Nanobody mutants against a Coprococcus SPOR domain-containing protein

Target, the SPOR domain-containing protein from Coprococcus: MNPSDKNTDSESPNFSPSVTYSVQVGAFRNPAYARRLLNELTEMDFPARIDDSSQYDRVLVGQFDVLNDAAMMERRLKQSGYPTVIVSFSEEA

Starting binder, a nanobody (VHH) numbered sequentially along its chain: DVQLVESGGGLVQPGGSLRLSCAASESLANLRILAWYRQGPGEQRELVAVIFGSGSTFYADSVKGRFTISRDNAKNMVYLLMSNLRPEDTAVYYCNRDIEGPWGQGTQVTVSS

Predicted complex (target, then binder):
Amino acid sequence: MNPSDKNTDSESPNFSPSVTYSVQVGAFRNPAYARRLLNELTEMDFPARIDDSSQYDRVLVGQFDVLNDAAMMERRLKQSGYPTVIVSFSEEA
Amino acid sequence: DVQLVESGGGLVQPGGSLRLSCAASESLANLRILAWYRQGPGEQRELVAVIFGSGSTFYADSVKGRFTISRDNAKNMVYLLMSNLRPEDTAVYYCNRDIEGPWGQGTQVTVSS
């Protein structure tokens, strides 16, 4: 099969967002560890926050409607030496 | 992907000391989070110690004052110096950057009287 109409292999759909994306940089059971990481990221001017909705305090960076924007932030964080996982948040279907 | 390989575990008497080592597949100078975790028999994996890019360190309450995390960027190594070991420190110890994994094989520490 010739995929000539499928040449945009790096872009996510810019679709109506029932989904948002953030970059997770750490997850800790102890809130003090999450707070320390948050402070470090904030001092480096990353828009970091803590999500405490689970058994872990997750340290998240950014909130994006478009996956590619989250991927750009992920790249910046990796270049700064942080582990990264892109996580998504959905509205109910 | 950063690969992290643990070593230095062994059998030790209570009150003894061990130093665990973690070899990194890329330069530690570029890594802002390095941590030791452990998992005892029948237990969940828990964070033991973390060192941030700033040099700040944090420890689980159960090991505070007995364990020291450090890094040697020239040797590309992270260490966990464990002192005054107790039977409850018996676990497989893992070096990692994030709870999400991936996890190495770990290194077994057994503290037995």

All structures and effects on binding were computed, and none was tested by experiment.

The binder with F58P in CDR2 and I99E in CDR3 was predicted to outbind the starting sequence by a wide margin. F58 had rested against target helix residues A32, Y33 and R36, and the compact proline kept Y33 and R36. I99 had touched target A27 and Y56. The glutamate reached target F28 and Y56, hydrogen-bonded backbone to backbone with A27, and engaged R29 through a salt bridge and a hydrogen bond to its backbone. Neither mutation could be credited separately, and both entered the parent sequence, the best design so far.

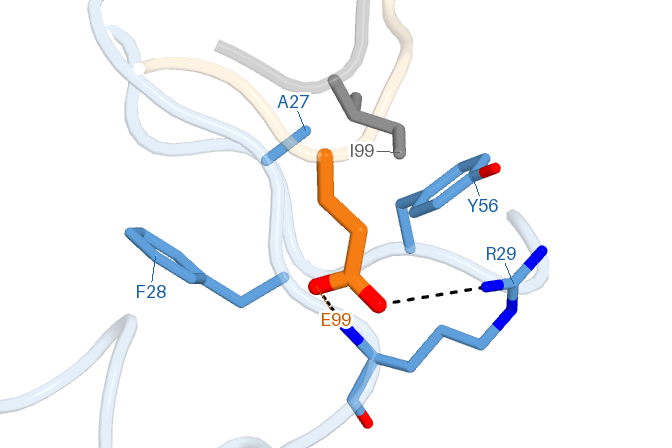
I99E beside target A27, F28, R29 and Y56, with the old side chain in gray, the new one in orange and target residues in blue. Only one of the repeated predictions is pictured each time, with dashes for its possible hydrogen bonds; the description keeps to bonds found in a majority of the models.

R97P, in CDR3, probably impaired binding in the model. The arginine had hydrogen-bonded to the backbone of target G81 and lain against P83. Proline kept the P83 contact but had no donor for G81, a plausible reason for the decline. Binder R32 also exchanged its bond to the target S80 backbone for links to E40 and Y82. The parent sequence kept R97.

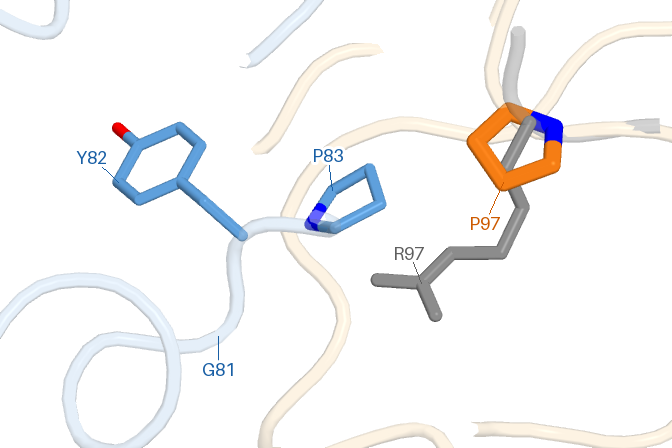
R97P with target G81, Y82 and P83.

Once V50L was introduced in CDR2, the binder was predicted to be neither tighter nor weaker. Valine had only grazed target Y33, whereas the longer leucine settled against the ring. Binder R32 gained a salt bridge to target E40, but binder E99 lost its backbone bond to target A27. The added hydrophobic contact brought no net benefit, and V50 stayed.

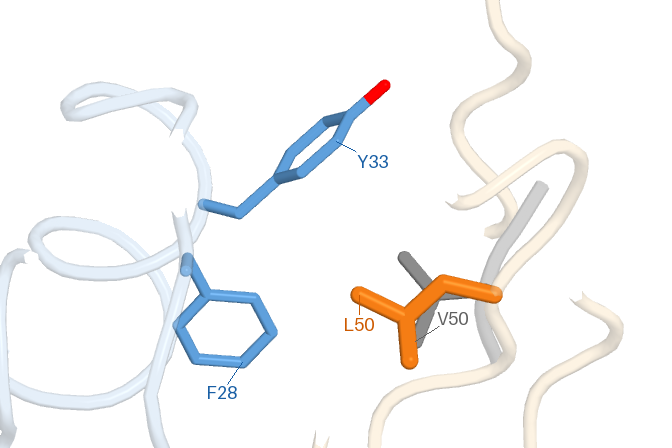
V50L with target F28 and Y33.

D98S, in CDR3, was a computed improvement on the parent sequence. The aspartate had brushed target Q24, G26 and A27, and the serine made no lasting contact at all. Binder F52 gained contact with target F28, while binder E99 lost its backbone bond to target A27 and binder E100 left target Y56. The contacts did not clearly explain the gain, though removing an unpaired charge from the edge of the interface may have helped. D98S joined the parent sequence.

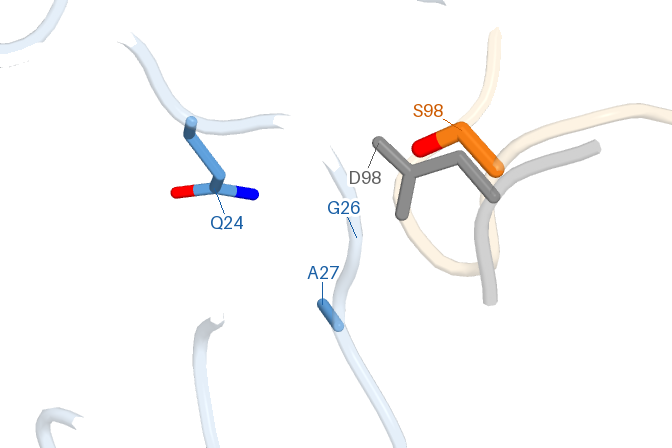
D98S with target Q24, G26 and A27.

The modelled complex bearing N30S in CDR1 and E99P in CDR3 was likely no different in strength from that of the parent sequence. Asparagine and serine alike only skimmed target S80 and G81. P99 stayed against target A27 and Y56 but gave up F28 and the salt bridge to R29, which instead hydrogen-bonded to binder framework residue Q44. This suggested that the salt bridge was dispensable. Neither mutation was kept.

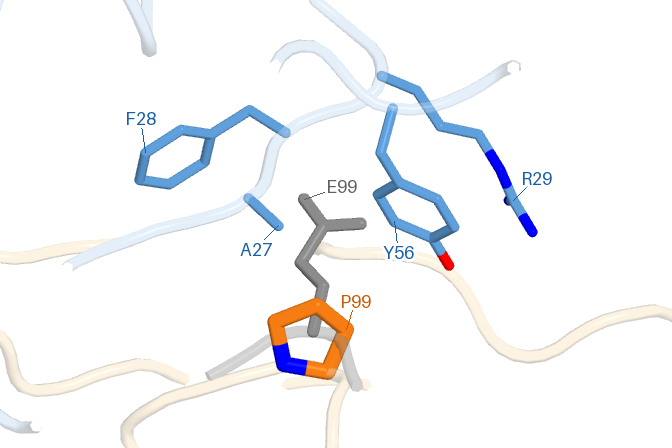
E99P with target A27, F28, R29 and Y56.

Relative to the parent sequence, the CDR2 pair S56T and Y59R made the predicted interaction neither stronger nor weaker. Binder S56 had hydrogen-bonded to target R36, which threonine hardly reached. Position 59 bonded to target Y33 through its own backbone, so arginine could do the same job as tyrosine. The parent sequence was unchanged.

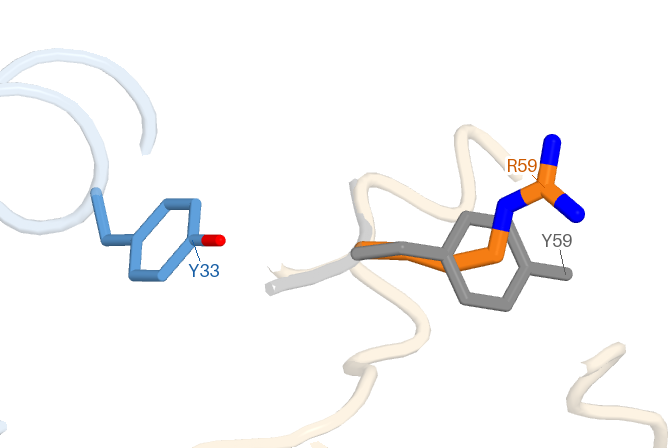
Y59R with target Y33.

The binder with P58I was predicted to underperform the parent sequence badly. Proline had sat against target Y33 and R36, but the isoleucine mutant could not be placed reliably on the target, so there were no new contacts to compare. A side chain branched close to the backbone may have fitted poorly against this helix. P58 was retained.

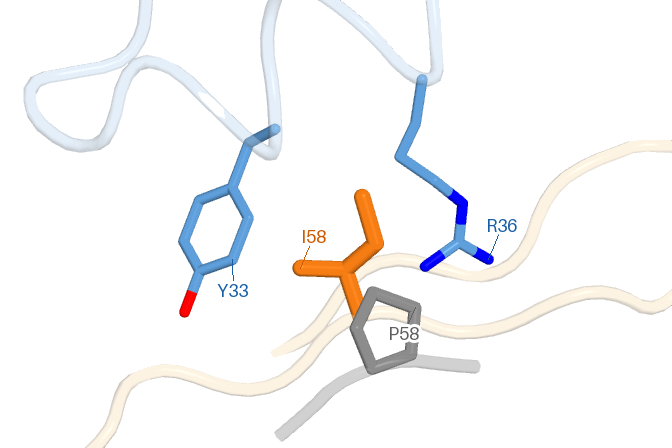
P58I with target Y33 and R36.

L31F, in CDR1, probably made no difference to modelled binding. Both side chains had only marginal contact with target G81, so the ring found no new surface to cover. Elsewhere, binder R32 paired with target E40, and target R29 traded binder E99 for Q44. The mutation was not carried forward.

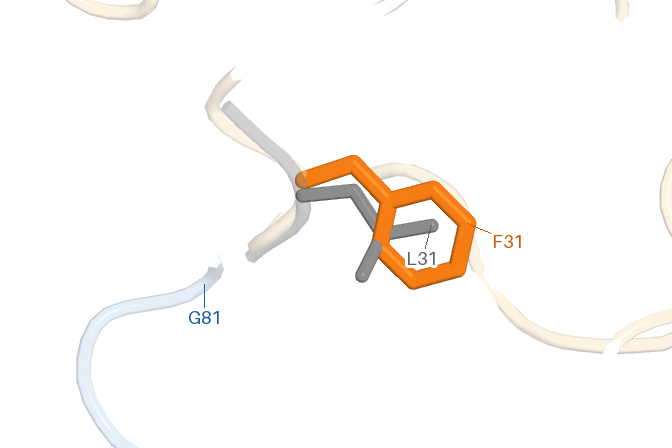
L31F with target G81.

Once R32I in CDR1 and E99I in CDR3 were introduced, the binder was expected to be much weaker. R32 had lain along target M44, G81 and Y82, bonding to the S80 backbone and, through its own backbone, to G81. E99 had contacted target A27, F28, Y56 and R29. The mutant had no trustworthy bound structure, and this pair alone could not show which mutation was responsible. Both were dropped.

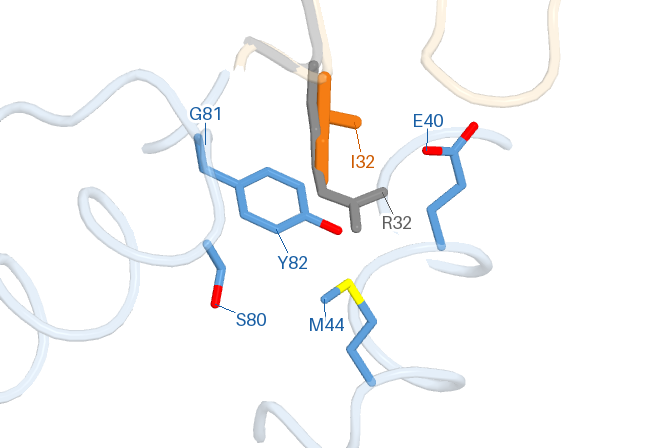
R32I with target E40, M44, S80, G81 and Y82.

L31F combined with F52L in CDR2 was a large computed regression from the parent sequence, and gave no dependable binding pose. Binder L31 had been peripheral, near target G81, while F52 had covered target F28, Y33, R36 and L37. Since L31F alone had been neutral, the loss of the ring at 52 was the likelier cause. The parent sequence stayed as it was.

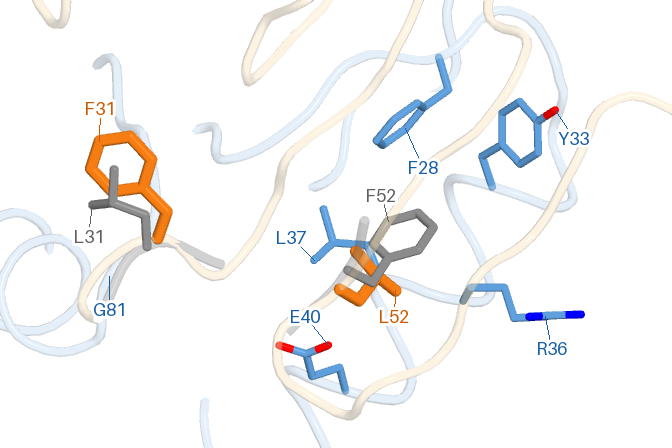
F52L and L31F with target F28, Y33, R36, L37, E40 and G81.

The modelled complex bearing R97Y and E100Y, both in CDR3, was likely looser than that of the parent sequence. Y97 lost the bond to target G81 and only grazed P83. E100 had hydrogen-bonded to target Q24, touched A27 and formed a salt bridge with target R58. Y100 instead bonded to the backbones of target Q24 and G26 and spread over Q24, P83, T84 and V85. That broader footprint apparently failed to offset the lost polar links, which included binder R32 to target S80 and binder E99 to target R29. Neither mutation was kept.

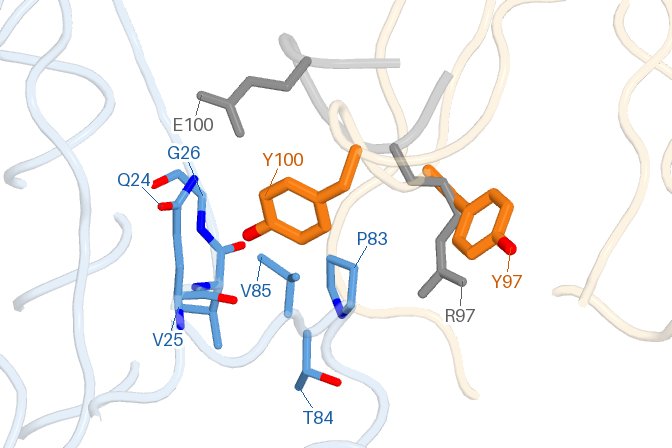
E100Y and R97Y, with the old binder laid onto the new pose, beside target Q24, V25, G26, P83, T84 and V85.

Relative to the parent sequence, F52L alone made the predicted interaction much weaker. Leucine kept target R36 but lost F28, Y33 and L37, and a new salt bridge from binder R32 to target E40 did not compensate. This largely hydrophobic patch seemed to need the broad face of an aromatic ring. The result was enough to account for the earlier L31F and F52L mutant, and F52 stayed.

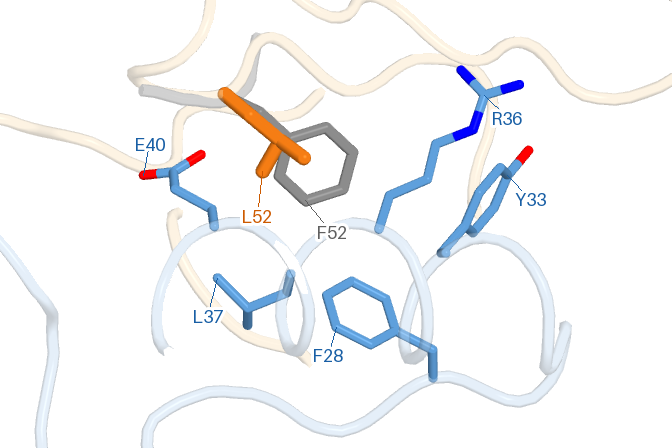
F52L with target F28, Y33, R36, L37 and E40.

The binder with R32L was predicted to underperform the parent sequence. Leucine lay against target S80, G81 and Y82 and preserved the backbone bond to G81, but lost M44 and the hydrogen bond to the S80 backbone. The site appeared to use both the length of arginine and its polar tip. R32 was retained.

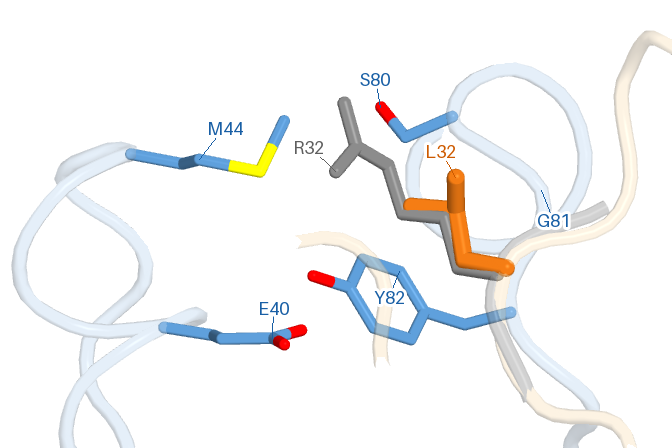
R32L with target E40, M44, S80, G81 and Y82.

E99I, a return to the starting residue, probably improved binding in the model. The glutamate had touched target A27, F28 and Y56 and paired with R29. Isoleucine kept only Y56, while binder Q44 took up a hydrogen bond to target R29. Fewer contacts did not explain a gain, but the salt bridge may not have repaid the cost of pulling a charge out of water. The result also pointed to R32I as the damaging mutation in the earlier R32I and E99I pair. E99I entered the parent sequence.

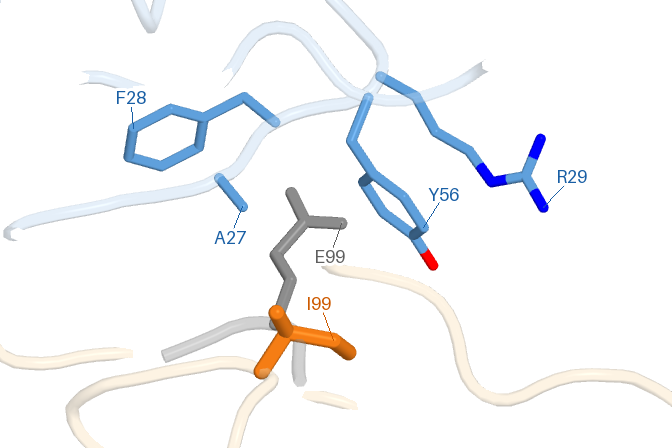
E99I with target A27, F28, R29 and Y56.

Once R97F was introduced, the binder was expected to be far weaker. The ring could not hydrogen-bond to target G81 and made only slight contact with P83. Binder E100 lost its bond to target Q24, although binder I99 picked up target Q24 and V25. Proline, tyrosine and phenylalanine at 97 had each lost the G81 bond in a poorer mutant, suggesting that it anchored CDR3. R97 stayed.

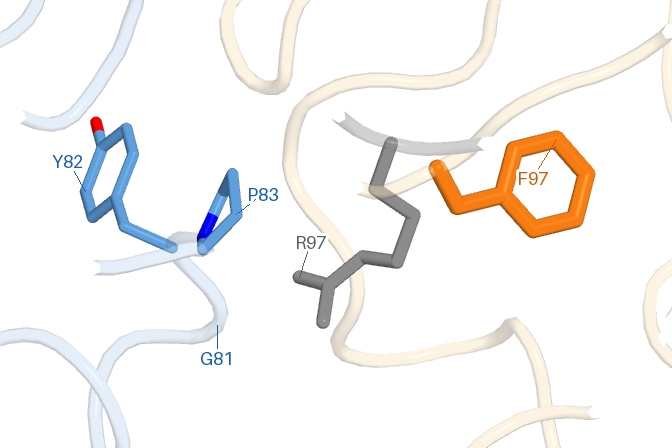
R97F with target G81, Y82 and P83.

P58F together with I99R showed no computed change from the parent sequence. Phenylalanine met the same target residues as proline, Y33 and R36, while R99 added contact with target A27 and a hydrogen bond to Y56. In CDR2, S54 gained contact with target E40 as G53 lost its bond there, and S56 released target R36. Either both mutations were tolerated or their effects cancelled, so proline could not be called essential at 58. Neither was kept.

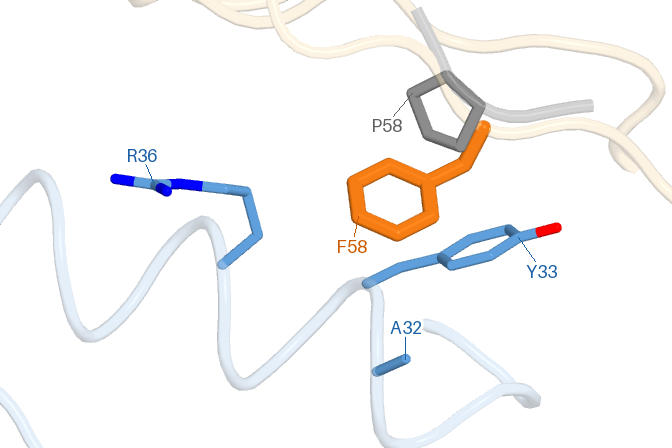
P58F with target A32, Y33 and R36.

The modelled complex bearing N30S and the CDR2 mutation G53S was likely much looser than that of the parent sequence. Position 30 again only skimmed target S80 and G81. Binder G53 had bonded to target E40 through its backbone, whereas serine used its side chain. N30S had already appeared in a neutral mutant, so G53S was the likelier cause, perhaps because the loop needed glycine's small size or conformational freedom. Both were dropped.

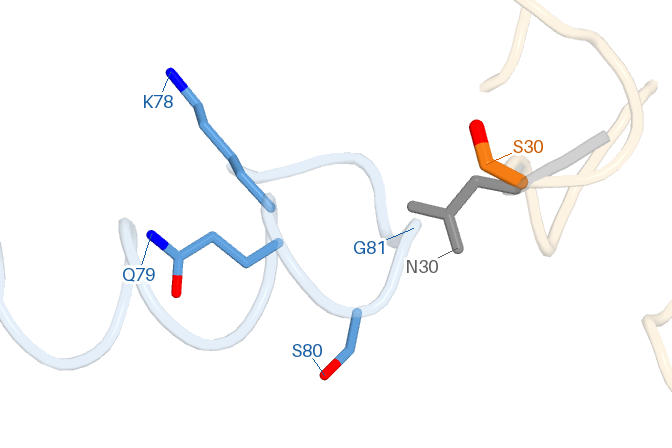
N30S with target K78, Q79, S80 and G81.

Relative to the parent sequence, I33H in CDR1 made the predicted interaction far weaker. Binder I33 had nestled against target L37, Y82 and P83. Histidine kept L37 and P83 and hydrogen-bonded to the target V25 backbone, but lost Y82. A polar ring probably suited this hydrophobic site poorly, even with the added bond. I33 was retained.

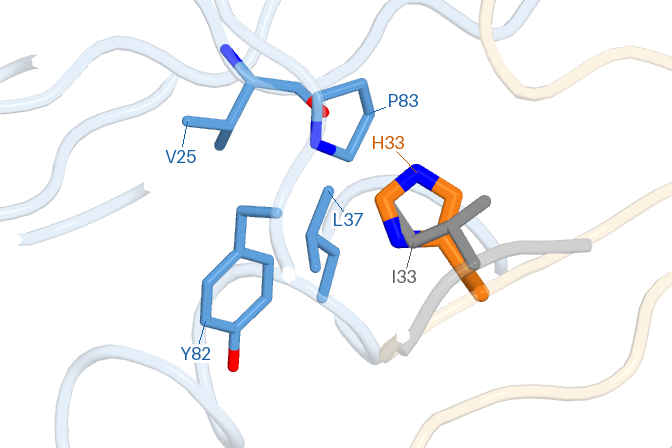
I33H with target V25, L37, Y82 and P83.

The binder with S56I was predicted to match the parent sequence. Serine's hydrogen bond to target R36 gave way to nonpolar contact with the same residue. Together with the earlier threonine, this suggested that the bond mattered little. The mutation was not adopted.

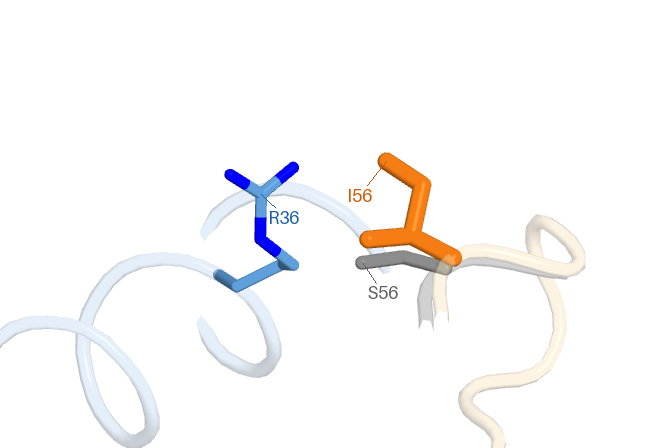
S56I with target R36.

The best design overall was the E99I mutant, which differed from the start only by F58P and D98S. It was predicted to bind far better than the starting binder, with moderate confidence in the modelled interface.

Final sequence: DVQLVESGGGLVQPGGSLRLSCAASESLANLRILAWYRQGPGEQRELVAVIFGSGSTPYADSVKGRFTISRDNAKNMVYLLMSNLRPEDTAVYYCNRSIEGPWGQGTQVTVSS

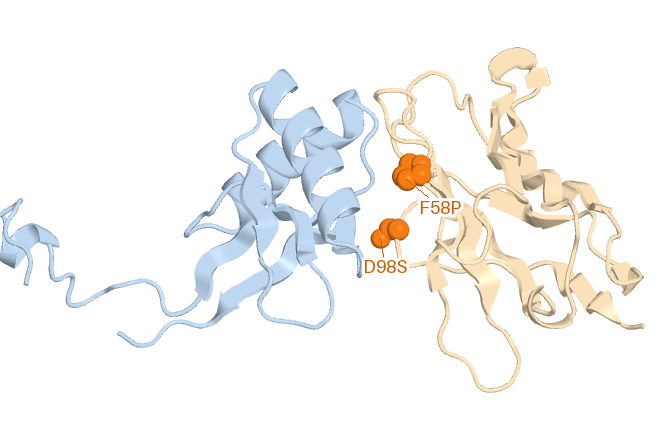
The final complex, with the target in pale blue, the binder in pale orange and the side chains that differ from the start as orange spheres.

The predictions favored a binder that covered the target's hydrophobic surface and hydrogen-bonded to the backbone around target S80 and G81. The clearest needs were an aromatic F52 against target F28, Y33 and R36, an aliphatic I33 against target L37, Y82 and P83, and long hydrogen-bond donors, R32 and R97, facing target S80 and G81. Glycine at binder position 53, beside target E40, was probably important as well. At binder position 58, proline was favored and phenylalanine appeared workable, while serine did better than aspartate at 98 and isoleucine better than glutamate at 99. Binder positions 30, 31, 50, 56 and 59 appeared tolerant but offered no gain.

The predictions argued against leucine at 52, histidine at 33, isoleucine at 58, and replacing either arginine with an aliphatic or aromatic residue. They also gave little reason to chase extra contacts, since a salt bridge to target R29 or a new bond to the V25 backbone did not in itself make a better predicted binder.